# Side-chain swaps in a nanobody against Hyphomicrobium thioredoxin

The nanobody in this study covered a largely helical patch on thioredoxin from Hyphomicrobium. Exposed phenylalanine, methionine and leucine side chains lay there beside negatively charged glutamates, with a neighboring strand and loop extending the surface. All structures and outcomes described here were computed, and none was measured in the laboratory.

Target sequence: MLALASNAQAAELIMVRQTGCSWCALWDREIGPIYPVSDEGRFAPLRHIDLRAPLPSFITKPVTVTPTFILVEDDREIGRITGYPGETFFWGMLSEIFELSSFGQNKPS

Starting nanobody: QVQLVESGGGLVQAGGSLRLSCAASGSISRFLIIGWYRQAPGKQRELVAAIYRRRGTNYADSVKGRFTLSRDNAKNTVYLQMNSLKPEDTAVYYCNVQALDEYWGQGTQVTVSS

The predicted pose of the binder on its target:
Amino acid sequence: MLALASNAQAAELIMVRQTGCSWCALWDREIGPIYPVSDEGRFAPLRHIDLRAPLPSFITKPVTVTPTFILVEDDREIGRITGYPGETFFWGMLSEIFELSSFGQNKPS
Amino acid sequence: QVQLVESGGGLVQAGGSLRLSCAASGSISRFLIIGWYRQAPGKQRELVAAIYRRRGTNYADSVKGRFTLSRDNAKNTVYLQMNSLKPEDTAVYYCNVQALDEYWGQGTQVTVSS
Repeated sequence: MLALASNAQAAELIMVRQTGCSWCALWDREIGPIYPVSDEGRFAPLRHIDLRAPLPSFITKPVTVTPTFILVEDDREIGRITGYPGETFFWGMLSEIFELSSFGQNKPS
Repeated sequence: QVQLVESGGGLVQAGGSLRLSCAASGSISRFLIIGWYRQAPGKQRELVAAIYRRRGTNYADSVKGRFTLSRDNAKNTVYLQMNSLKPEDTAVYYCNVQALDEYWGQGTQVTVSS
């Protein structure tokens, strides 16, 4: 079934960060250990990009706040979270943008 | 483009209540996240309550049980009911909505006296 193979495409969560970013450090402590083993993290592996480095060309909105999290799928920006609002709110925000991707449509019943 | 106007702030004694309103110039039913932030003098802005399109509401631990976030999609308005107010709740409160773009109100001052 060719459709099953096509669903293995690269989705990524881009974390735009910079040296000395205290909110980035807080995210690393609170979410960082959990994200790779979460359903979200397995679907969209984390990729770090420094604020000073170029973003992929298909990402047209600038990033001016660190951390900024950008969900990408099939060379398109699906959604973003600007800033880290703390652990209490992060997972809910992440869930909202992930539901806009094939993650939201591939959940087993 | 969406404009947000907060109202309902003011001076209140500790233990009192206020209801903040955030009126939007456009439909709010399609936003992914609607929230209230606050910023006290010399402090960083913090999210205190958020309502998600699909997952209900969350509150910061410091306000849980005292604040209630709700919305009226027909009026394009979001409300923050603040009960049992404490001096530590003194801040400028900002309405924020997010979809593909993010929008902020100008803020409304809440001052809680002891």

Residues were numbered sequentially along each chain, without an antibody numbering scheme. Of the nanobody's three binding loops, CDR2 initially ran along the target from Thr88 to Glu99, CDR1 met target Met93 and Leu100, and CDR3 reached target Lys61 and Arg80. Each mutant was compared with the template, the best design up to that point.

## Mutant 1: Leu32Asn and Arg53Leu

Combining Leu32Asn in CDR1 with Arg53Leu in CDR2 gave a mutant that ranked lower than the starting design. Binder residue 32 shifted from target Leu100 to Glu96, while residue 53 only grazed Glu96 in either form. Binder Gln98 also lost its hydrogen bond to the backbone of target Arg80. This comparison could not separate the two swaps, and neither was kept.

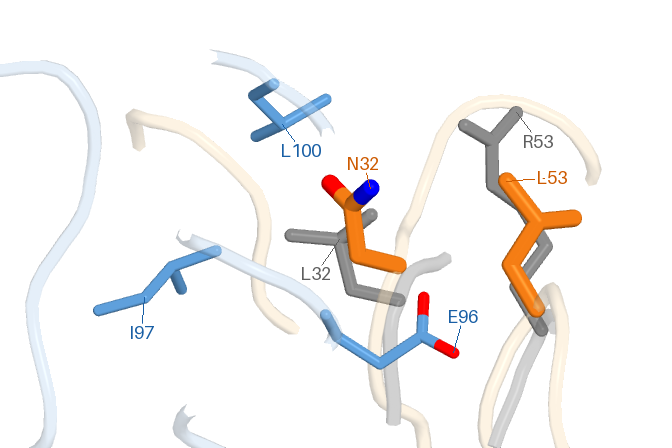
Leu32Asn and Arg53Leu near target Glu96, Ile97 and Leu100, with old side chains in gray, new ones in orange and target residues in blue. Only one of the repeated predictions is pictured each time, with dashes for its possible hydrogen bonds; the description keeps to bonds found in a majority of the models.

## Mutant 2: Asp101Thr

The CDR3 swap Asp101Thr scored below the template. The aspartate had been at the edge of contact with target Lys61, whereas threonine made no lasting contact. Removing a negative charge near that lysine may have cost some attraction, since charges interact even without close packing.

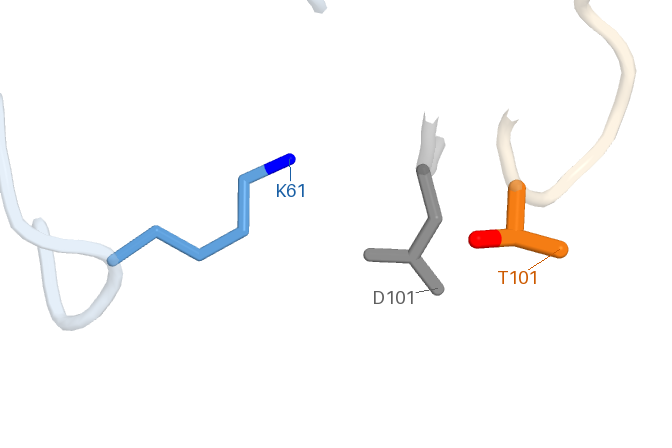
Asp101Thr with target Lys61.

## Mutant 3: Tyr52Pro

With Tyr52Pro in CDR2, the design ranked far lower. The tyrosine had lain against target Gly92, Met93 and Glu96 and hydrogen-bonded to the backbone of Phe89. The mutant could not be placed reliably on the target. Proline removes the broad ring and restricts the backbone, and either change could have been responsible.

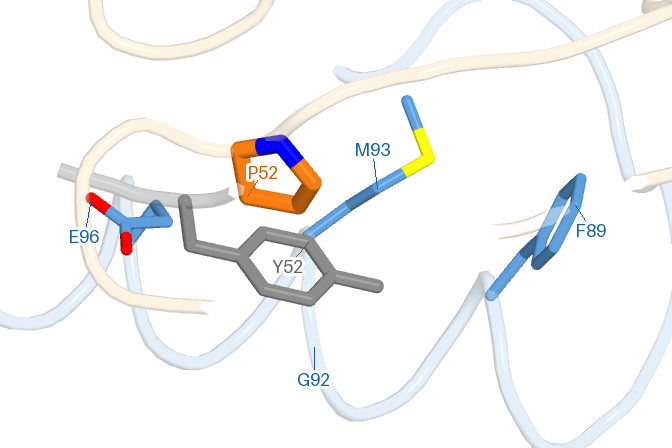
Tyr52Pro with target Phe89, Gly92, Met93 and Glu96.

## Mutant 4: Asn58Asp

Asn58Asp, also in CDR2, scored above the starting design and became the template. Asparagine had hydrogen-bonded to the backbone of target Thr88 and rested on Phe89. Aspartate, similar in shape but negatively charged, packed against both without that bond. Binder Tyr52 also lost its bond to the target Phe89 backbone, so the contacts did not readily explain the gain.

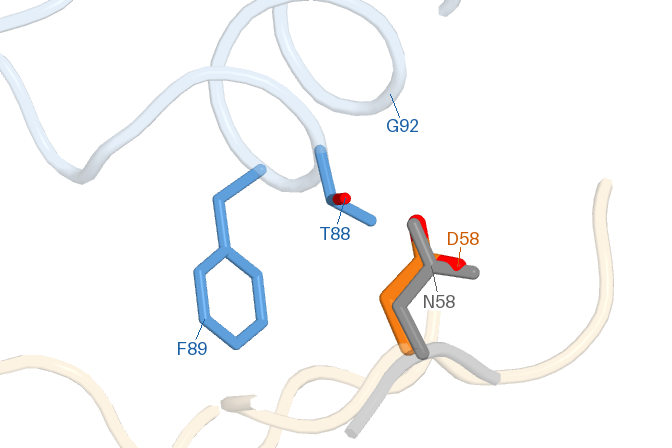
Asn58Asp beside target Thr88, Phe89 and Gly92.

## Mutant 5: Arg55Gly

Removing a CDR2 side chain through Arg55Gly ranked higher, and the swap was carried forward with Asp58. In the template, Arg55 had only brushed target Gly92, Ser95 and Glu96, and glycine made no stable contact. Its binder neighbor Arg54, however, gained hydrogen bonds to the side chain and backbone of target Ser95 and a salt bridge to Glu96. Elsewhere, binder Gln44 left target Trp23. Glycine allows backbone angles that other residues resist, which may have let the loop position Arg54 better.

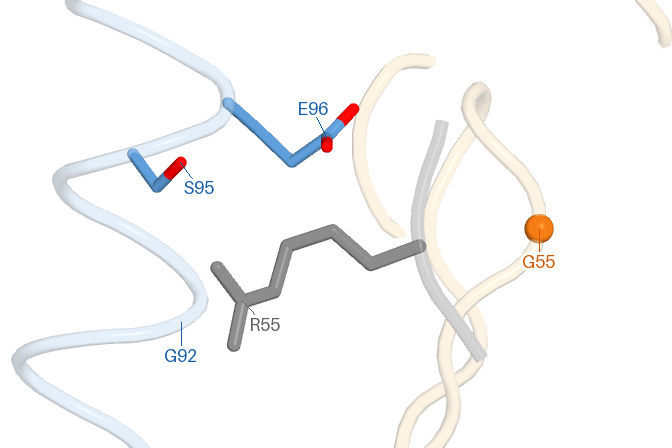
Arg55Gly near target Gly92, Ser95 and Glu96.

## Mutant 6: Leu32Phe and Ala50Leu

Leu32Phe in CDR1 and Ala50Leu in CDR2 together scored far below the template. Phenylalanine kept the contact with target Leu100, and the new leucine reached target Met93 as well as Phe89. The binder gained further contacts through Ile33, Leu47 and Gln98, but its Arg53 backbone lost a hydrogen bond to target Glu96. The extra bulk may have shifted an already close fit.

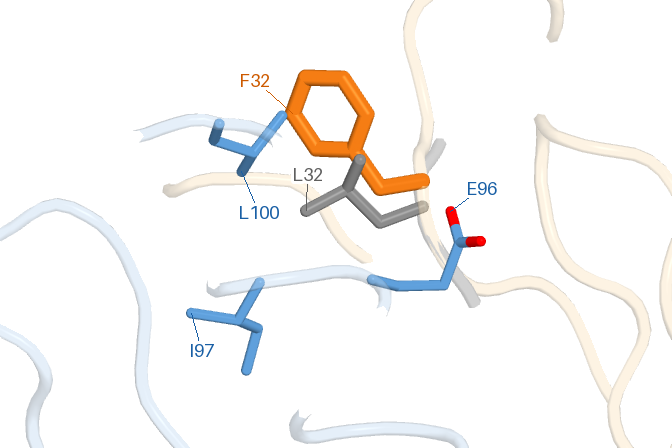
Leu32Phe with target Glu96, Ile97 and Leu100.

## Mutant 7: Tyr52Phe

Tyr52Phe, which removed just a hydroxyl group, ranked far lower. The ring still covered target Gly92, Met93 and Glu96, but binder Asp58 came away from target Thr88, and binder Ala60 from target Phe89. The hydroxyl may have helped seat this side of the nanobody, although it had no steady hydrogen bond to the target in this template.

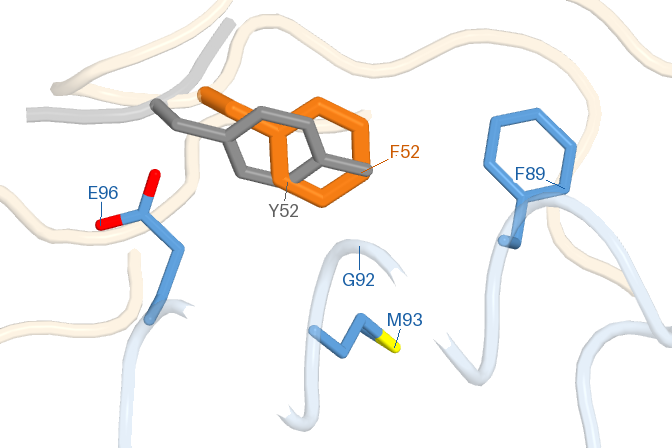
Tyr52Phe beside target Phe89, Gly92, Met93 and Glu96.

## Mutant 8: Leu32Asn

On its own, Leu32Asn scored about level with the template, which stayed unchanged. Asparagine lay against target Leu100 as leucine had, so the position apparently did not require a hydrophobic side chain. This cast suspicion on Arg53Leu in the first mutant, though the template had changed since then.

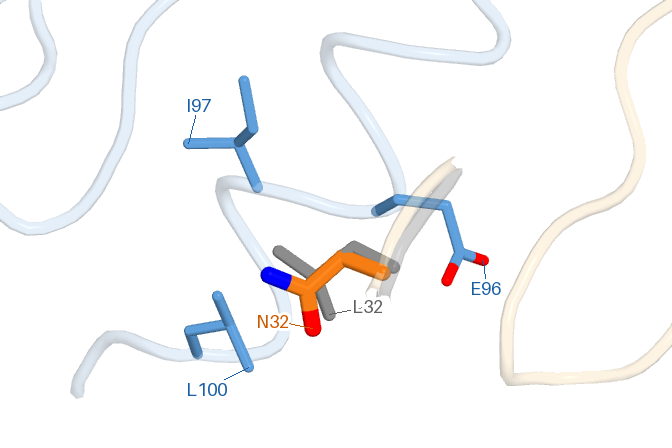
Leu32Asn near target Glu96, Ile97 and Leu100.

## Mutant 9: Arg54Lys and Asp58Gly

The CDR2 pair Arg54Lys and Asp58Gly ranked far below the template. Arg54 had hydrogen-bonded to target Ser95 and formed salt bridges with Glu96 and Glu99, while Asp58 had rested on target Thr88 and Phe89. No dependable bound arrangement emerged for the mutant. Disturbing both ends of the helical contact may have been too much, but neither swap could be singled out.

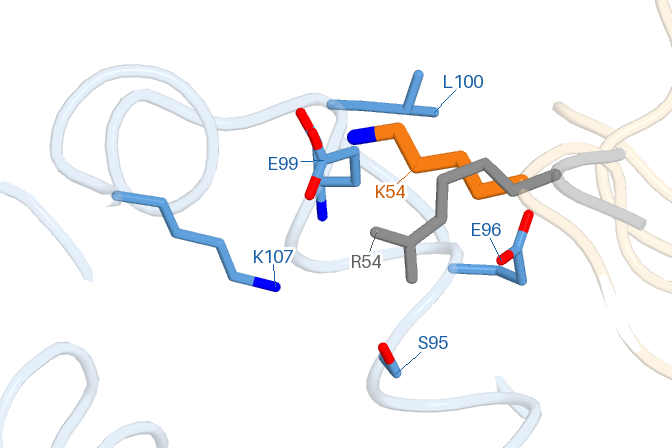
Arg54Lys, laid onto the template's pose, with target Ser95, Glu96, Glu99, Leu100 and Lys107.

## Mutant 10: Ala50Phe and Tyr59Ile

A mutant carrying Ala50Phe and Tyr59Ile, both in CDR2, ranked lower. The ring at position 50 reached beyond target Phe89 to Met93, while binder residue 59 remained on the fringe of Phe89. Binder Leu32 and Ile33 gained packing, but Asp58 lost its contact with target Thr88. As with leucine, a larger residue at 50 added contact in a poorer design, though a second swap clouded both cases.

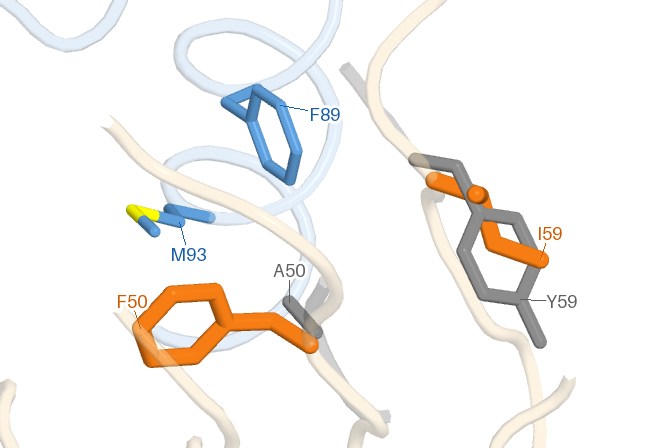
Ala50Phe and Tyr59Ile with target Phe89 and Met93.

## Mutant 11: Leu32Phe

Leu32Phe alone scored far below the template. Leucine had met target Leu100, and the ring spread onto Glu96 and Ile97 too, so lost contacts could not explain the result. Since the smaller asparagine had been tolerated, a large, rigid ring was plausibly a poor fit against this part of the helix.

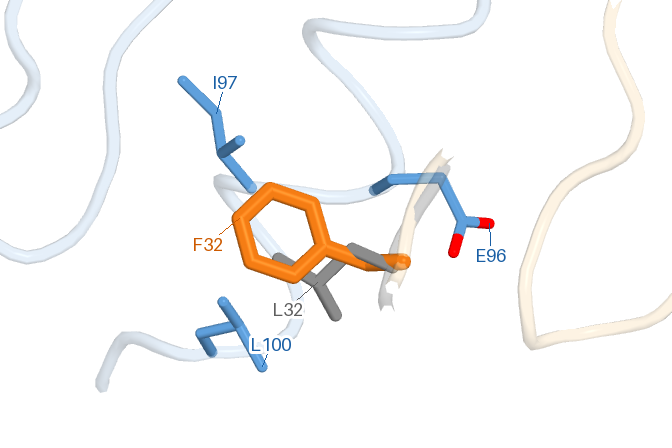
Leu32Phe beside target Glu96, Ile97 and Leu100.

## Mutant 12: Ile33Thr and Tyr52Phe

When Ile33Thr in CDR1 accompanied Tyr52Phe, the design ranked far lower. Isoleucine had packed against target Met93, which the smaller, polar threonine only skimmed. Phe52 kept the tyrosine's contacts and added target Phe89. Despite new framework packing, binder Arg53 and Arg54 lost hydrogen bonding to the helix, and Asp58 left target Thr88. Tyr52Phe had caused a large drop by itself, so the threonine's share was uncertain.

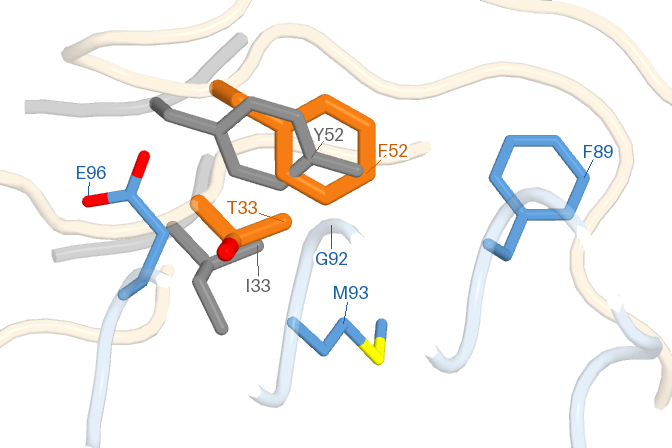
Ile33Thr and Tyr52Phe near target Phe89, Gly92, Met93 and Glu96.

## Mutant 13: Arg54Lys and Tyr59Phe

Two conservative swaps, Arg54Lys and Tyr59Phe, together scored far below the template. Lysine retained a hydrogen bond to target Ser95 and the salt bridge to Glu96, but lost Glu99 and the hydrogen bonds involving backbone atoms. Binder Arg53 also lost its backbone bond to target Glu96, while residue 59 stayed marginal. The lysine was the likelier cause, because its single amino group cannot bridge partners as arginine's broad guanidinium group can.

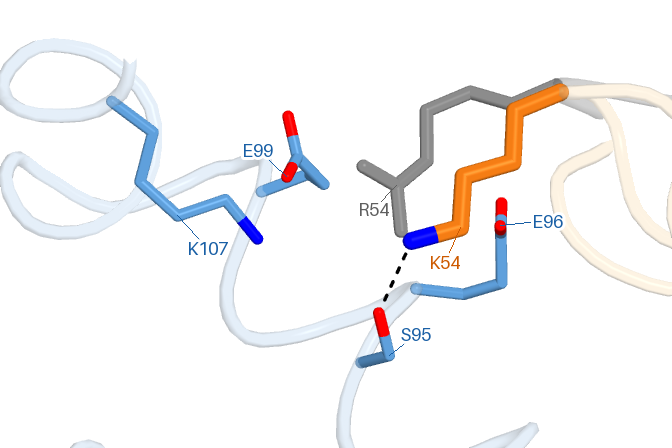
Arg54Lys with target Ser95, Glu96, Glu99 and Lys107.

## Mutant 14: Ala50Lys and Leu100Met

Pairing Ala50Lys with Leu100Met in the binder's CDR3 ranked far lower. In the template, Ala50 had sat against target Phe89 and binder Leu100 against target Glu77. The mutant's placement was too uncertain to assign contacts. Forcing a long, charged side chain against Phe89 was a plausible cause, although it was not tested alone.

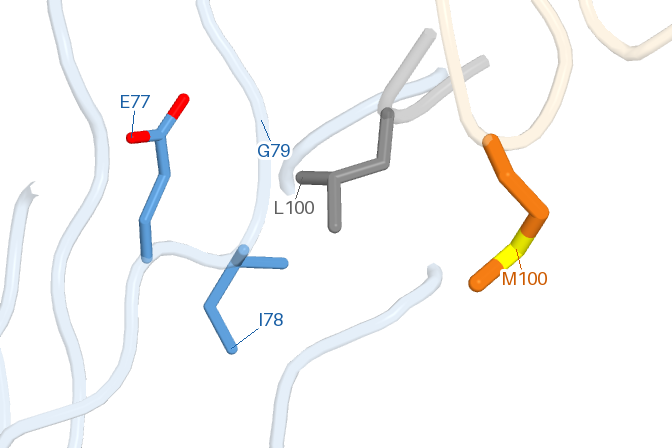
Binder Leu100Met, laid onto the template's pose, with target Glu77, Ile78 and Gly79.

## Mutant 15: Tyr52Lys

The Tyr52Lys mutant scored far below the template. As with proline, no trustworthy complex was predicted. Target Gly92 has no side chain and leaves room for a flat ring to lie on the helix beside Met93 and Glu96, a role that flexible, charged lysine probably could not fill.

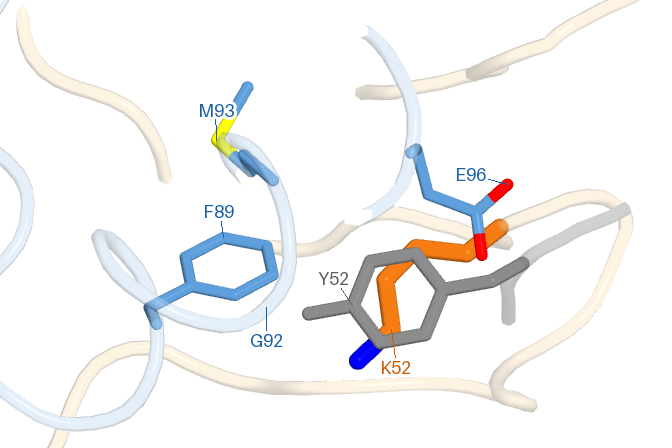
Tyr52Lys near target Phe89, Gly92, Met93 and Glu96.

## Mutant 16: Arg53Lys and Tyr59Val

Arg53Lys and Tyr59Val in CDR2 together ranked higher, and both entered the template. Lys53 kept the hydrogen bond to target Glu96, made through its own backbone, and Val59 hardly met target Phe89, like the tyrosine before it. The gains lay elsewhere: binder Leu32 added target Glu96 and Ile97, and binder Gln98 reached target Met93. The pair may have let the other loops settle closer, but neither swap could take the credit alone.

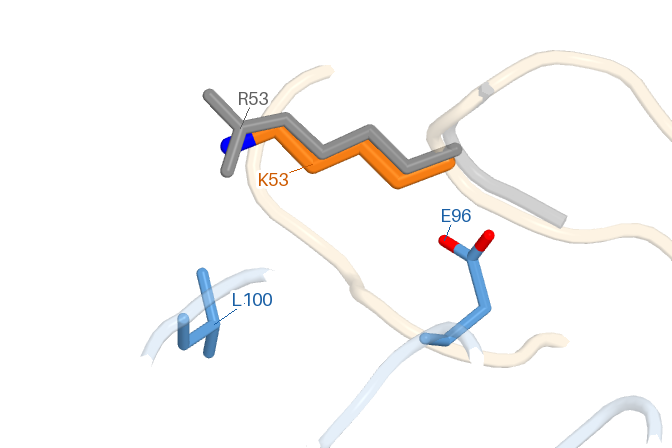
Arg53Lys with target Glu96 and Leu100.

## Mutant 17: Val59Ile and Asp101Lys

Against this template, Val59Ile with Asp101Lys ranked far lower. Binder residue 59 remained peripheral, and Lys101 found no steady partner where aspartate had brushed target Lys61. Binder Arg54 lost its salt bridge to target Glu99, Gln98 left target Met93, and Ala99 lost its backbone pairing with target Arg80. Repulsion from Lys61 may have displaced CDR3, an inference consistent with the earlier drop for Asp101Thr.

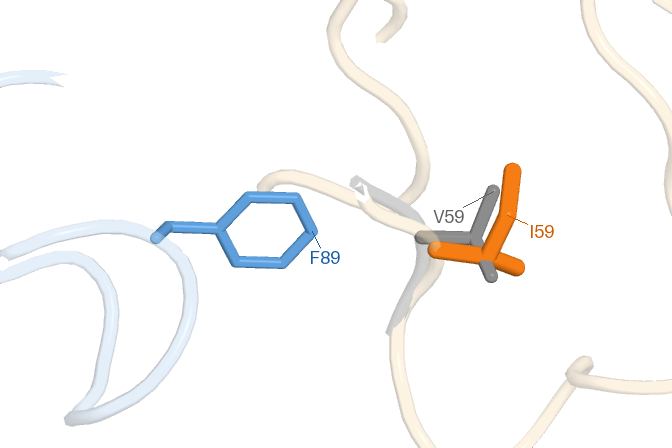
Val59Ile beside target Phe89.

## Mutant 18: Leu32Tyr and Leu100Lys

The binder swaps Leu32Tyr and Leu100Lys jointly scored far below the template. Tyrosine stayed on target Ile97 and Leu100 but gave up Glu96, while Lys100 preserved the hydrogen bond from its backbone to target Lys61. Binder Gln98 and Ala99 again lost their contacts with target Met93 and Arg80. The result fit a dislike of rings at 32, though a positive charge near target Lys61 could also have contributed.

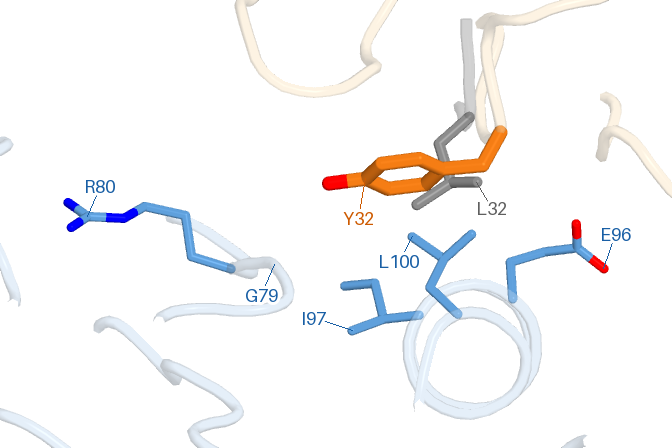
Leu32Tyr with target Gly79, Arg80, Glu96, Ile97 and Leu100.

## Mutant 19: Tyr52Phe

Introduced into the template carrying Lys53 and Val59, Tyr52Phe ranked far lower. The ring kept target Gly92, Met93 and Glu96 and added Phe89. However, binder Leu32 left target Ile97, Arg54 lost its bond to the target Ser95 backbone, and Asp58 left target Thr88. That last loss occurred in every Phe52 mutant, suggesting that the hydroxyl helped hold CDR2 in place.

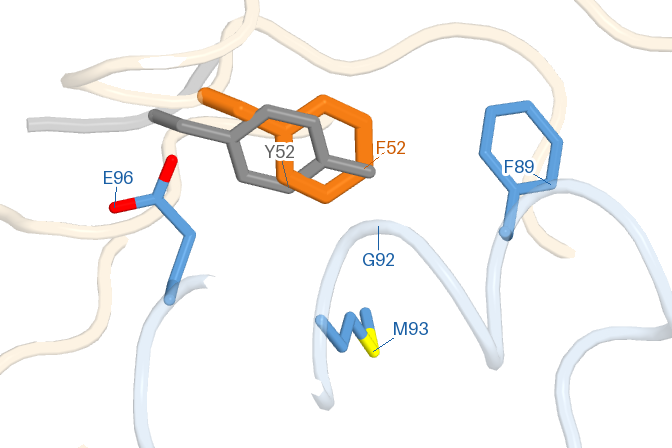
Tyr52Phe with target Phe89, Gly92, Met93 and Glu96.

## The resulting design: Arg53Lys, Arg55Gly, Asn58Asp and Tyr59Val

Mutant 16 was the best design overall. It ranked far above the starting nanobody, and its interface was predicted with confidence. All four retained swaps lay in CDR2.

Final sequence: QVQLVESGGGLVQAGGSLRLSCAASGSISRFLIIGWYRQAPGKQRELVAAIYKRGGTDVADSVKGRFTLSRDNAKNTVYLQMNSLKPEDTAVYYCNVQALDEYWGQGTQVTVSS

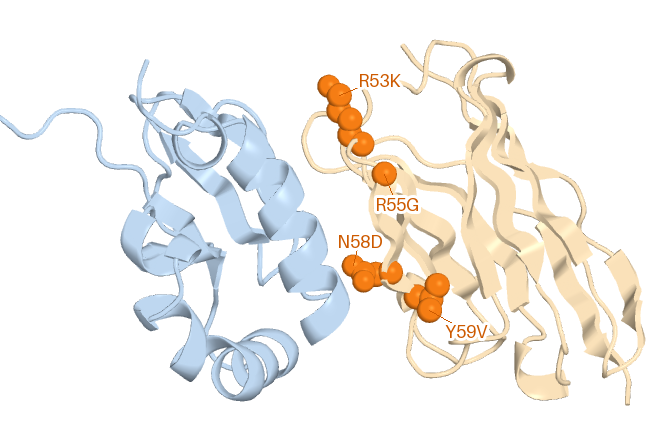
The whole final complex, with the target in pale blue, the binder in pale orange and side chains that differ from the start as orange spheres.

## What the predictions favored

The predictions favored an interface centered on binder Tyr52 and Arg54. Position 52 needed both the ring, lying over target Gly92, Met93 and Glu96, and its hydroxyl. Arginine at 54 linked target Ser95, Glu96 and Glu99, and lysine, tested only alongside other swaps, appeared a poor substitute.

Around target Phe89, the preferred arrangement was a small Ala50 and an aspartate at 58, supported by framework Leu47 and Ala60. Hydrophobic Ile33 covered target Met93, and position 32 accepted leucine or asparagine against target Leu100. CDR3 bonded through its backbone to target Arg80 and Lys61, and fared best with an acidic residue at 101. Glycine at 55, and lysine at 53 together with valine at 59, seemed to help indirectly by improving other residues' contacts.

The predictions argued against replacing Tyr52, placing an aromatic ring at 32 or removing the charge at 101. Less certainly, they disfavored bulk or charge at 50 and added lysines in CDR3. Extra packing alone did not improve predicted binding, and the favored designs kept Tyr52 and Arg54 seated on the target helix.